# A nanobody against an ArsR-family regulator

The target is an ArsR-family transcriptional regulator from Alphaproteobacteria, possibly one domain of the protein. Its binding site combines short helices and their connecting loops with a neighbouring pair of strands.

Target sequence: MTKQDPTLDALFQALADPTRRAVLAHLASGPAPISDLAAPHDMALPSFLRHITVLEEAGLITSRKSGRVRTCKLAPARLREIEAWLTPYRPLWTREKPRYSQLAKSLYAKPSGT

Starting nanobody: QVQLVESGGGLVQPGGSLRLSCAASGSSIRDYAVGWYRQAPGEQRESVASMGSSGYTYYADSVKGRFTISRDNAKNTVALQMNSLKPEDTAVYYCHAADMDSDEPGEYWGQGTQVTVSS

A model of the two together, with the target as the first chain:
Amino acid sequence: MTKQDPTLDALFQALADPTRRAVLAHLASGPAPISDLAAPHDMALPSFLRHITVLEEAGLITSRKSGRVRTCKLAPARLREIEAWLTPYRPLWTREKPRYSQLAKSLYAKPSGT
Amino acid sequence: QVQLVESGGGLVQPGGSLRLSCAASGSSIRDYAVGWYRQAPGEQRESVASMGSSGYTYYADSVKGRFTISRDNAKNTVALQMNSLKPEDTAVYYCHAADMDSDEPGEYWGQGTQVTVSS
């Protein structure tokens, strides 16, 4: 039985990696060549390029070649799907006691990727 | 195909400076990612500094503020200015270039140059 939303699974899987999240953060400031995106990551070339492929296949980035340079940019429409998924859960934390609940959440919560 | 040759290594006292140079031949490295790696005996090779084709730079935390990577596309060279050197900087330093923006990516390494920081 296939899942009802396979694109959402691919989206969350693509975000479950610190390198890929860092690439997206870099692209939040504008398009960049792959060589700039790779600069802060100490990994083998095939390994980094695989991260780019995962992001493109999930629809989180697009790329365009101009001459010999491949430039990536964010595709923000896919990020709106994460926001939509999160929205029905928002009342669960907006009704908690402010400072006491925030401390408890910071001790047990995972970093947001949703 | 690209060949990389490093120069400028040597022995220097703590607090001193060295400038490493890397000459590329065979093809232009203008559109390549370039960088410097180092390896001390018994340790893994680590990235020290890198620069993308549009000039974005990265530095390892251990060298930030002391080392500066630069490139000269007209001369087809990459440099690493190393200031305030410490004994912990002792290693073989390797020039690295990667063509990762093309449809056929590839990477190239120099043979390395020894840097020794000791009194």

Numbering is sequential along each chain. All structures are predicted, and every effect comes from comparing computed interface scores rather than from measurement. Each mutant is compared with the parent, the best design so far.

## CDR1 and its neighbours

Asp31→Ser/Gly52→Trp lowers predicted affinity sharply. In the parent, Asp31 of CDR1 rests on the target's Val69, and Gly52 of CDR2 grazes target residues Ser35, Asp36 and Ala39. The mutant cannot be placed reliably. An indole may not fit where glycine sat, although either mutation could be responsible.

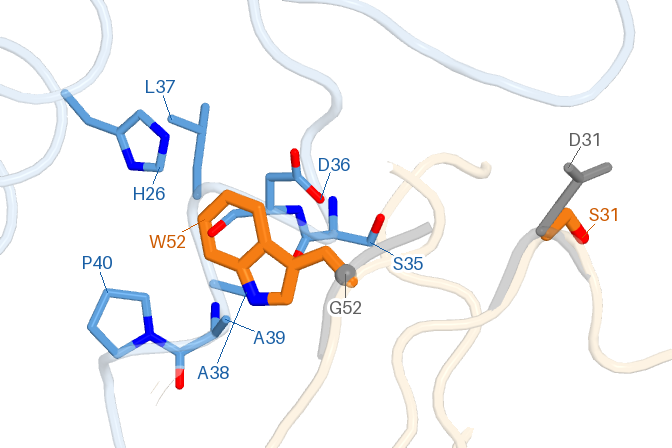
Gly52→Trp/Asp31→Ser laid onto the parent's pose near target Ser35, Asp36 and Ala39, with old side chains gray, new ones orange and target residues blue. Throughout, dashed lines are the polar contacts of just the one model drawn; the discussion ignores those that don't recur across predictions.

Asp31→Phe/Asp101→Leu is predicted to be deleterious. Both aspartates touch the target's Val69, and Asp101 of CDR3 hydrogen-bonds to the target backbone at Ile34 and Ser35. Leucine's side chain cannot form such bonds, a possible reason why no dependable pose emerges.

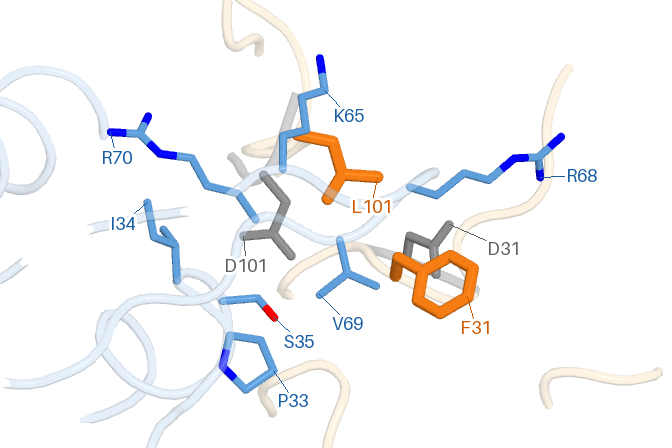
Asp101→Leu/Asp31→Phe with target Ile34, Ser35 and Val69.

## CDR2 against the target's Ala39 and Pro40

Tyr56→Arg/Tyr58→Asp is inferior by the score. Both parental rings lie on the target's Ala39 and Pro40, with Tyr56 also reaching His26 and Asp36. The mutant's placement is uncertain, but charged groups are plausibly poor covers for alanine and proline.

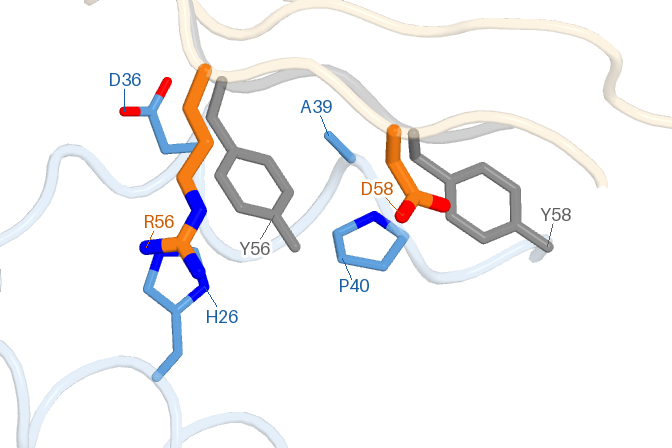
Tyr56→Arg/Tyr58→Asp with target His26, Asp36, Ala39 and Pro40.

With Ser50→Asp/Tyr56→Phe, the modelled interface deteriorates and the pose becomes unreliable. The parent's Ser50 hydrogen-bonds to the backbone of target Ala39. Aspartate brings a charge into this close contact, while phenylalanine removes the hydroxyl of Tyr56. This mutant cannot separate the two effects.

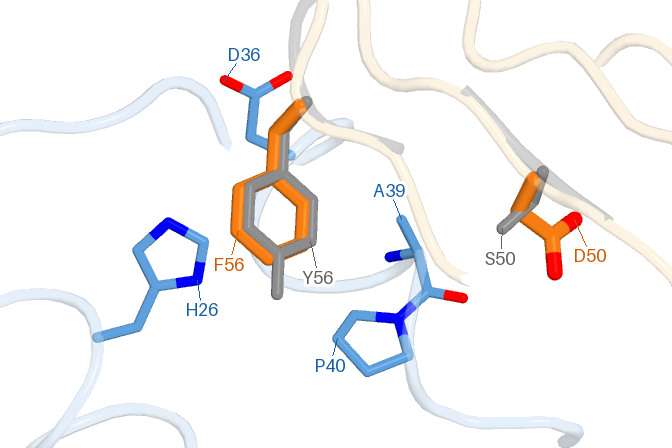
Tyr56→Phe/Ser50→Asp with target His26, Asp36, Ala39 and Pro40.

Predicted affinity also decreases for Ser50→Gly/Asp103→Lys, which has no trustworthy pose. Glycine lacks the hydroxyl for bonding to target Ala39. In CDR3, Asp103 forms salt bridges with the target's Lys65 and Arg70, which would probably repel a lysine.

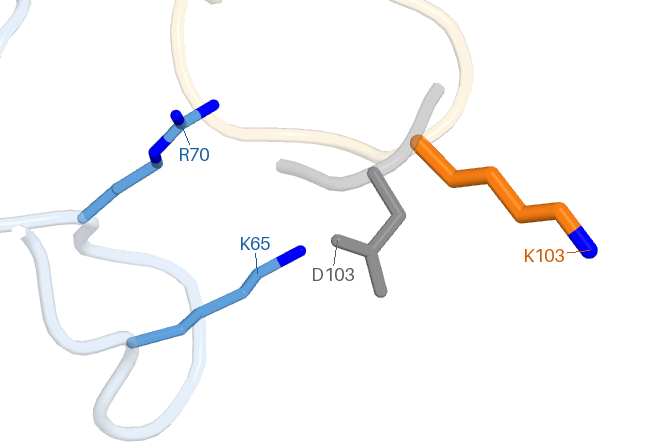
Asp103→Lys with target Lys65 and Arg70.

## CDR3 between the helices and strands

Met100→Leu is predicted to be deleterious. Methionine lies against target Ile34, Ser35, Ala38 and Leu45, a mostly nonpolar patch, whereas the mutant's binding mode is unresolved. Since leucine is also hydrophobic, its shorter, branched shape is the likely problem.

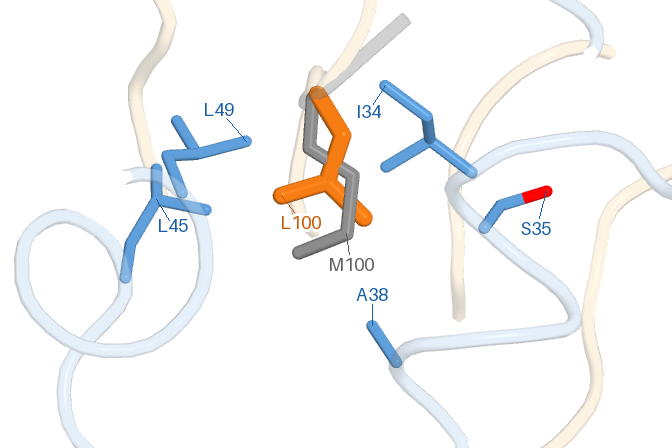
Met100→Leu with target Ile34, Ser35, Ala38 and Leu45.

Gly52→Ser/Asp101→Glu has much lower predicted affinity and no credible pose. Serine adds bulk close to the target, and glutamate's extra methylene may displace the carboxylate from the target backbone at Ile34 and Ser35. Both Gly52 substitutions accompany large losses, suggesting limited room, although neither is tested alone.

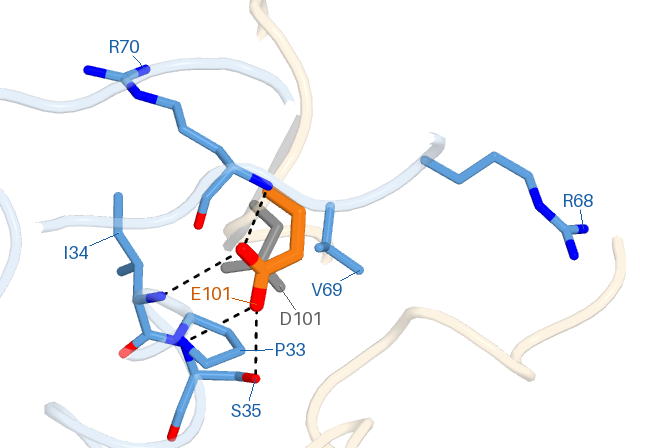
Asp101→Glu with target Ile34, Ser35 and Val69.

Tyr58→His/Ser102→Asp is superior by the score and becomes the parent. His58 preserves the ring contact with target Ala39 and Pro40. Ser102 only skimmed the target, but Asp102 forms salt bridges with its Lys65 and Arg70, a plausible though unisolated source of the gain.

Nearby binder contacts shift too. Glu107 gains a hydrogen bond to the backbone of target Leu45, while Asp101 loses its bond to target Ile34 and Asp103 its bridge to target Arg70.

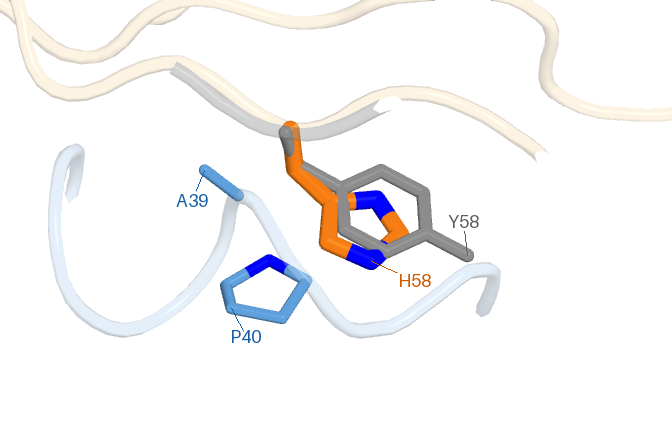
Tyr58→His with target Ala39 and Pro40.

Asp103→Phe makes the modelled interface deteriorate severely. The parent's Asp103 still pairs with target Lys65, and phenylalanine cannot form that salt bridge. The mutant has no reliable pose, suggesting that this acid matters even with Asp102 beside it.

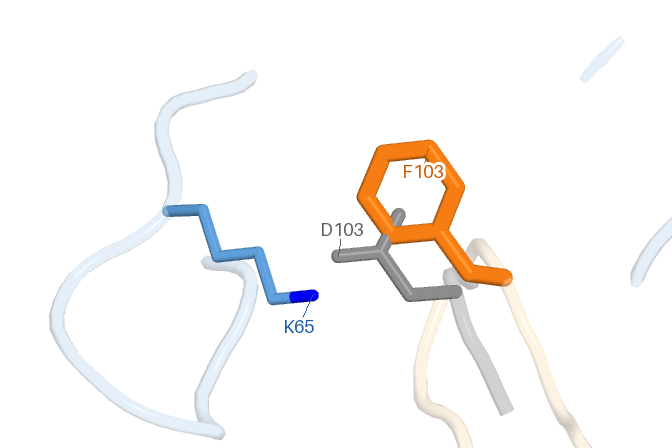
Asp103→Phe with target Lys65.

## The surface around the target's Ser35

For Ala33→Tyr/Ser54→Thr, predicted affinity falls steeply. Ala33 of CDR1 touches target Ser35, while Ser54 of CDR2 rests on target Pro33 and makes a backbone hydrogen bond with Asp36. A large ring or an added β-methyl could crowd these contacts, but the mutant's pose is too uncertain to tell.

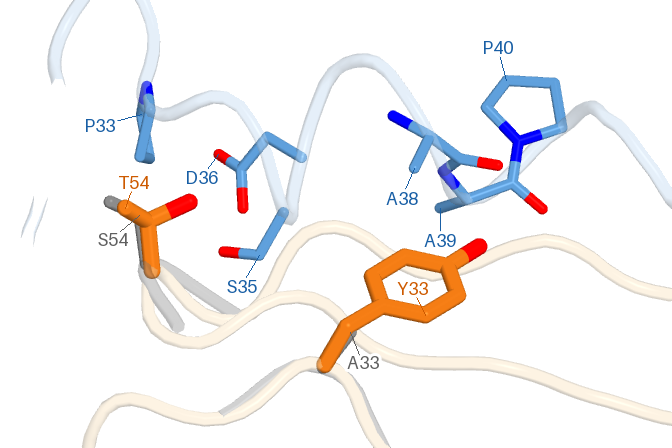
Ser54→Thr/Ala33→Tyr laid onto the parent's pose near target Pro33, Ser35 and Asp36.

Met100→Tyr increases predicted affinity and is carried forward. In this parent, methionine contacts target Ile34, Ser35 and Leu45. Tyrosine keeps these and adds Ala38, Phe48 and Leu49, while the binder's Asp101 settles against target Arg68. The long, flat side chain seems to fill the nonpolar patch more completely than methionine or leucine can.

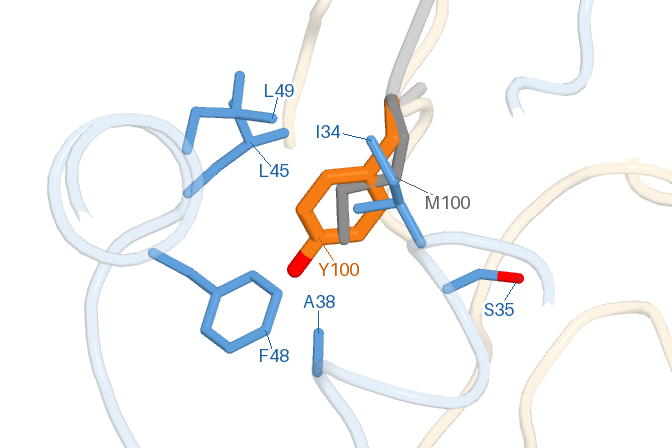
Met100→Tyr with target Ile34, Ala38, Leu45, Phe48 and Leu49.

The modelled interface improves with Tyr32→Met/Ala33→Leu, the next parent. Leu33 extends alanine's contact with target Ser35 onto Ala38 and Ala39, whereas position 32 merely trades a glancing contact with target Arg68 for one with Ser35. Added nonpolar packing, from a side chain smaller than tyrosine, may explain the gain, though the mutations are not separated. The binder's Asp101 gives up a salt bridge to target Lys65.

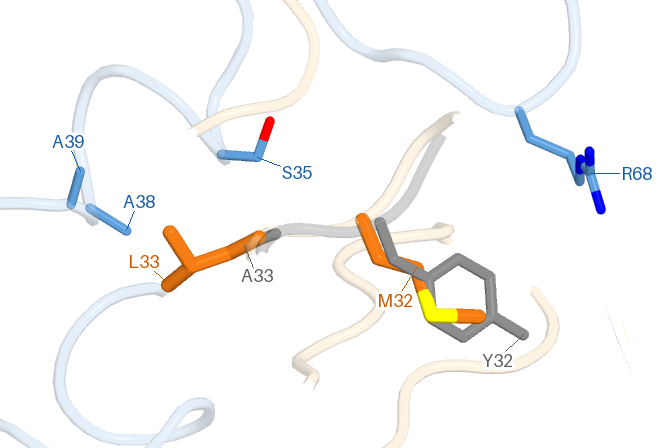
Ala33→Leu/Tyr32→Met with target Ser35, Ala38, Ala39 and Arg68.

Tyr56→Phe is predicted to be neutral, so the parent retains tyrosine. Either ring covers target His26, Asp36, Ala39 and Pro40, and the hydroxyl appears dispensable. This points to Ser50→Asp as the liability in the earlier pairing, albeit in a different parent.

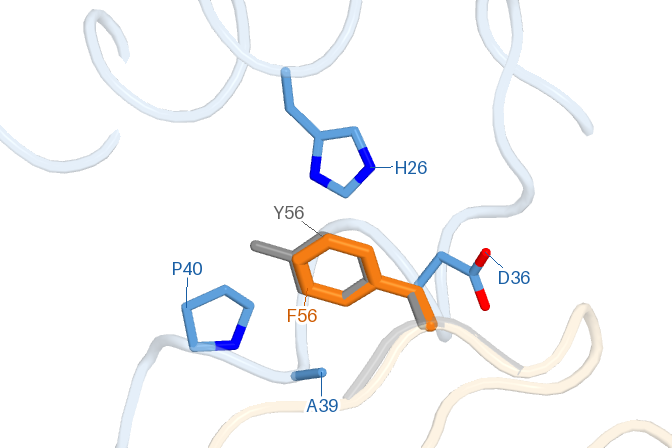
Tyr56→Phe with target His26, Asp36, Ala39 and Pro40.

## Charged and nonpolar contacts across the site

Asp102→Arg/Glu107→His is inferior by the score. Arginine finds a salt bridge with the target's Glu56, but abandons those to Lys65 and Arg70 and sits near the like-charged Arg70. His107 only brushes target Leu45, losing glutamate's backbone hydrogen bond and its packing on target Ala44. The binder's Ser47 also loses its backbone bond with target Asp42. Asp101 regains its bridge to target Lys65, apparently without compensating.

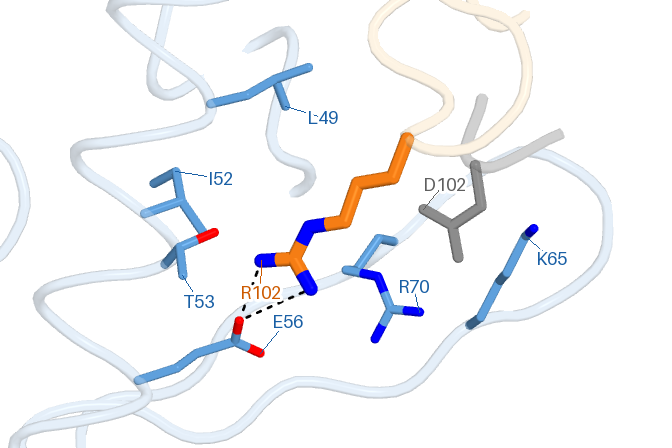
Asp102→Arg with target Glu56, Lys65 and Arg70.

Leu33→Gln/Tyr100→Leu is predicted to be strongly deleterious, and its placement is unresolved. Glutamine puts a polar amide where leucine covered target Ala38 and Ala39. Leu100 probably cannot match tyrosine's reach to target Phe48, consistent with its earlier result alone.

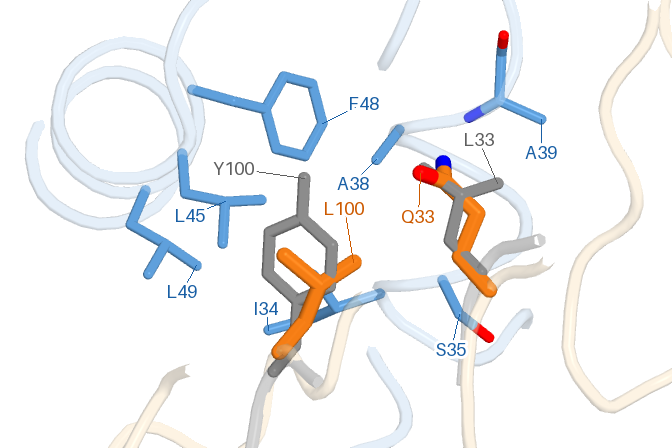
Tyr100→Leu/Leu33→Gln with target Ala38, Ala39, Leu45 and Phe48.

Predicted affinity is far lower with Ser50→Val/Tyr56→Asn. Valine still touches target Ala39 but loses the hydrogen bond to its backbone. Asn56 contacts only target Asp36, leaving His26, Ala39 and Pro40 without the ring. Both losses probably contribute, outweighing a restored bridge from Asp101 to target Lys65.

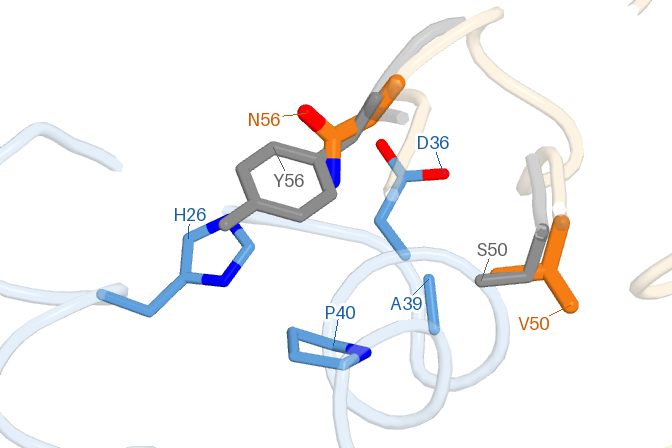
Tyr56→Asn/Ser50→Val with target His26, Asp36, Ala39 and Pro40.

Tyr100→Met/Asp102→Ser, which restores both starting residues, decreases predicted affinity. Methionine falls short of target Phe48 and Leu49, and serine makes no persistent contact in place of the bridges to target Lys65 and Arg70. The binder's Leu33 also slips off target Ala38. The result fits the earlier gains without apportioning them.

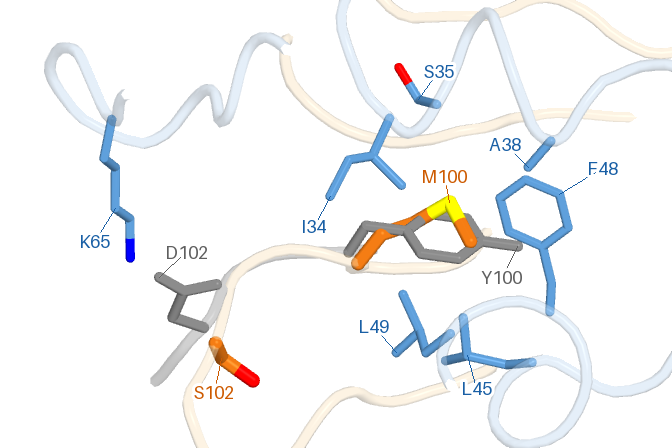
Tyr100→Met/Asp102→Ser with target Phe48, Leu49 and Lys65.

With Ser54→Asp/Tyr56→Glu, the modelled interface deteriorates. Asp54 keeps serine's contacts, but the binder's Glu56 no longer covers target Ala39 and Pro40, and both new carboxylates lie near target Asp36, where repulsion is likely. Elsewhere, Leu33 leaves target Ala38, and the bridge to target Lys65 passes from Asp102 to Asp101, with Asp102 now packing against target Arg70.

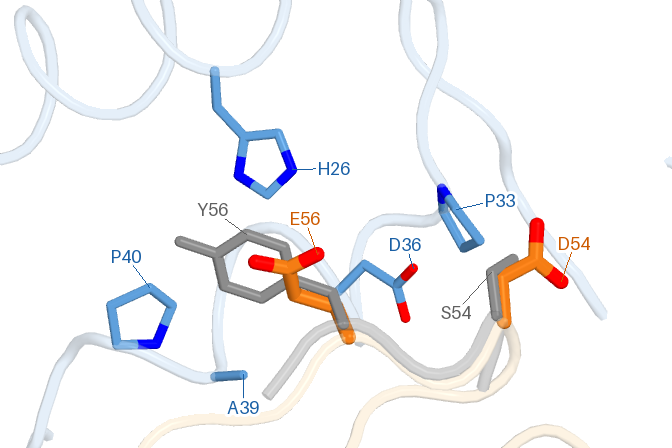
Tyr56→Glu/Ser54→Asp with target Pro33, Asp36, Ala39 and Pro40.

## What the target wants from a binder

The best design carries Tyr32→Met/Ala33→Leu/Tyr58→His/Met100→Tyr/Ser102→Asp. It is far superior to the starting nanobody by the score, and its interface is predicted with confidence.

Best design: QVQLVESGGGLVQPGGSLRLSCAASGSSIRDMLVGWYRQAPGEQRESVASMGSSGYTHYADSVKGRFTISRDNAKNTVALQMNSLKPEDTAVYYCHAADYDDDEPGEYWGQGTQVTVSS

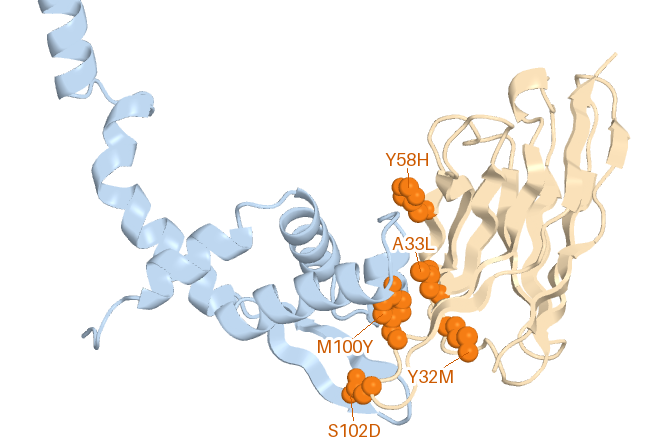
The whole final complex, with the target pale blue, the binder pale orange and side chains that differ from the start as orange spheres.

On the target's helices, the predictions favor well-fitted packing: tyrosine at binder position 100, reaching target Phe48 and Leu49, and leucine at 33, over target Ala38 and Ala39. Around target Pro40 they favor rings, with tyrosine or phenylalanine at binder position 56 and histidine at 58.

The favored polar contacts depend on location. Binder Asp102 and Asp103 complement the target's basic Lys65 and Arg70 region, while Glu107 bonds to the backbone of target Leu45. Small CDR2 residues (Ser50, Gly52 and Ser54) appear to suit the close approach to target Asp36 and Ala39.

The predictions argue against leucine at binder position 100 and phenylalanine at 103, each tested alone. Less certainly, because the evidence comes from paired mutations, they disfavor bulk at 52, loss of the ring at 56, acids beside target Asp36, and positive charges facing target Lys65 and Arg70.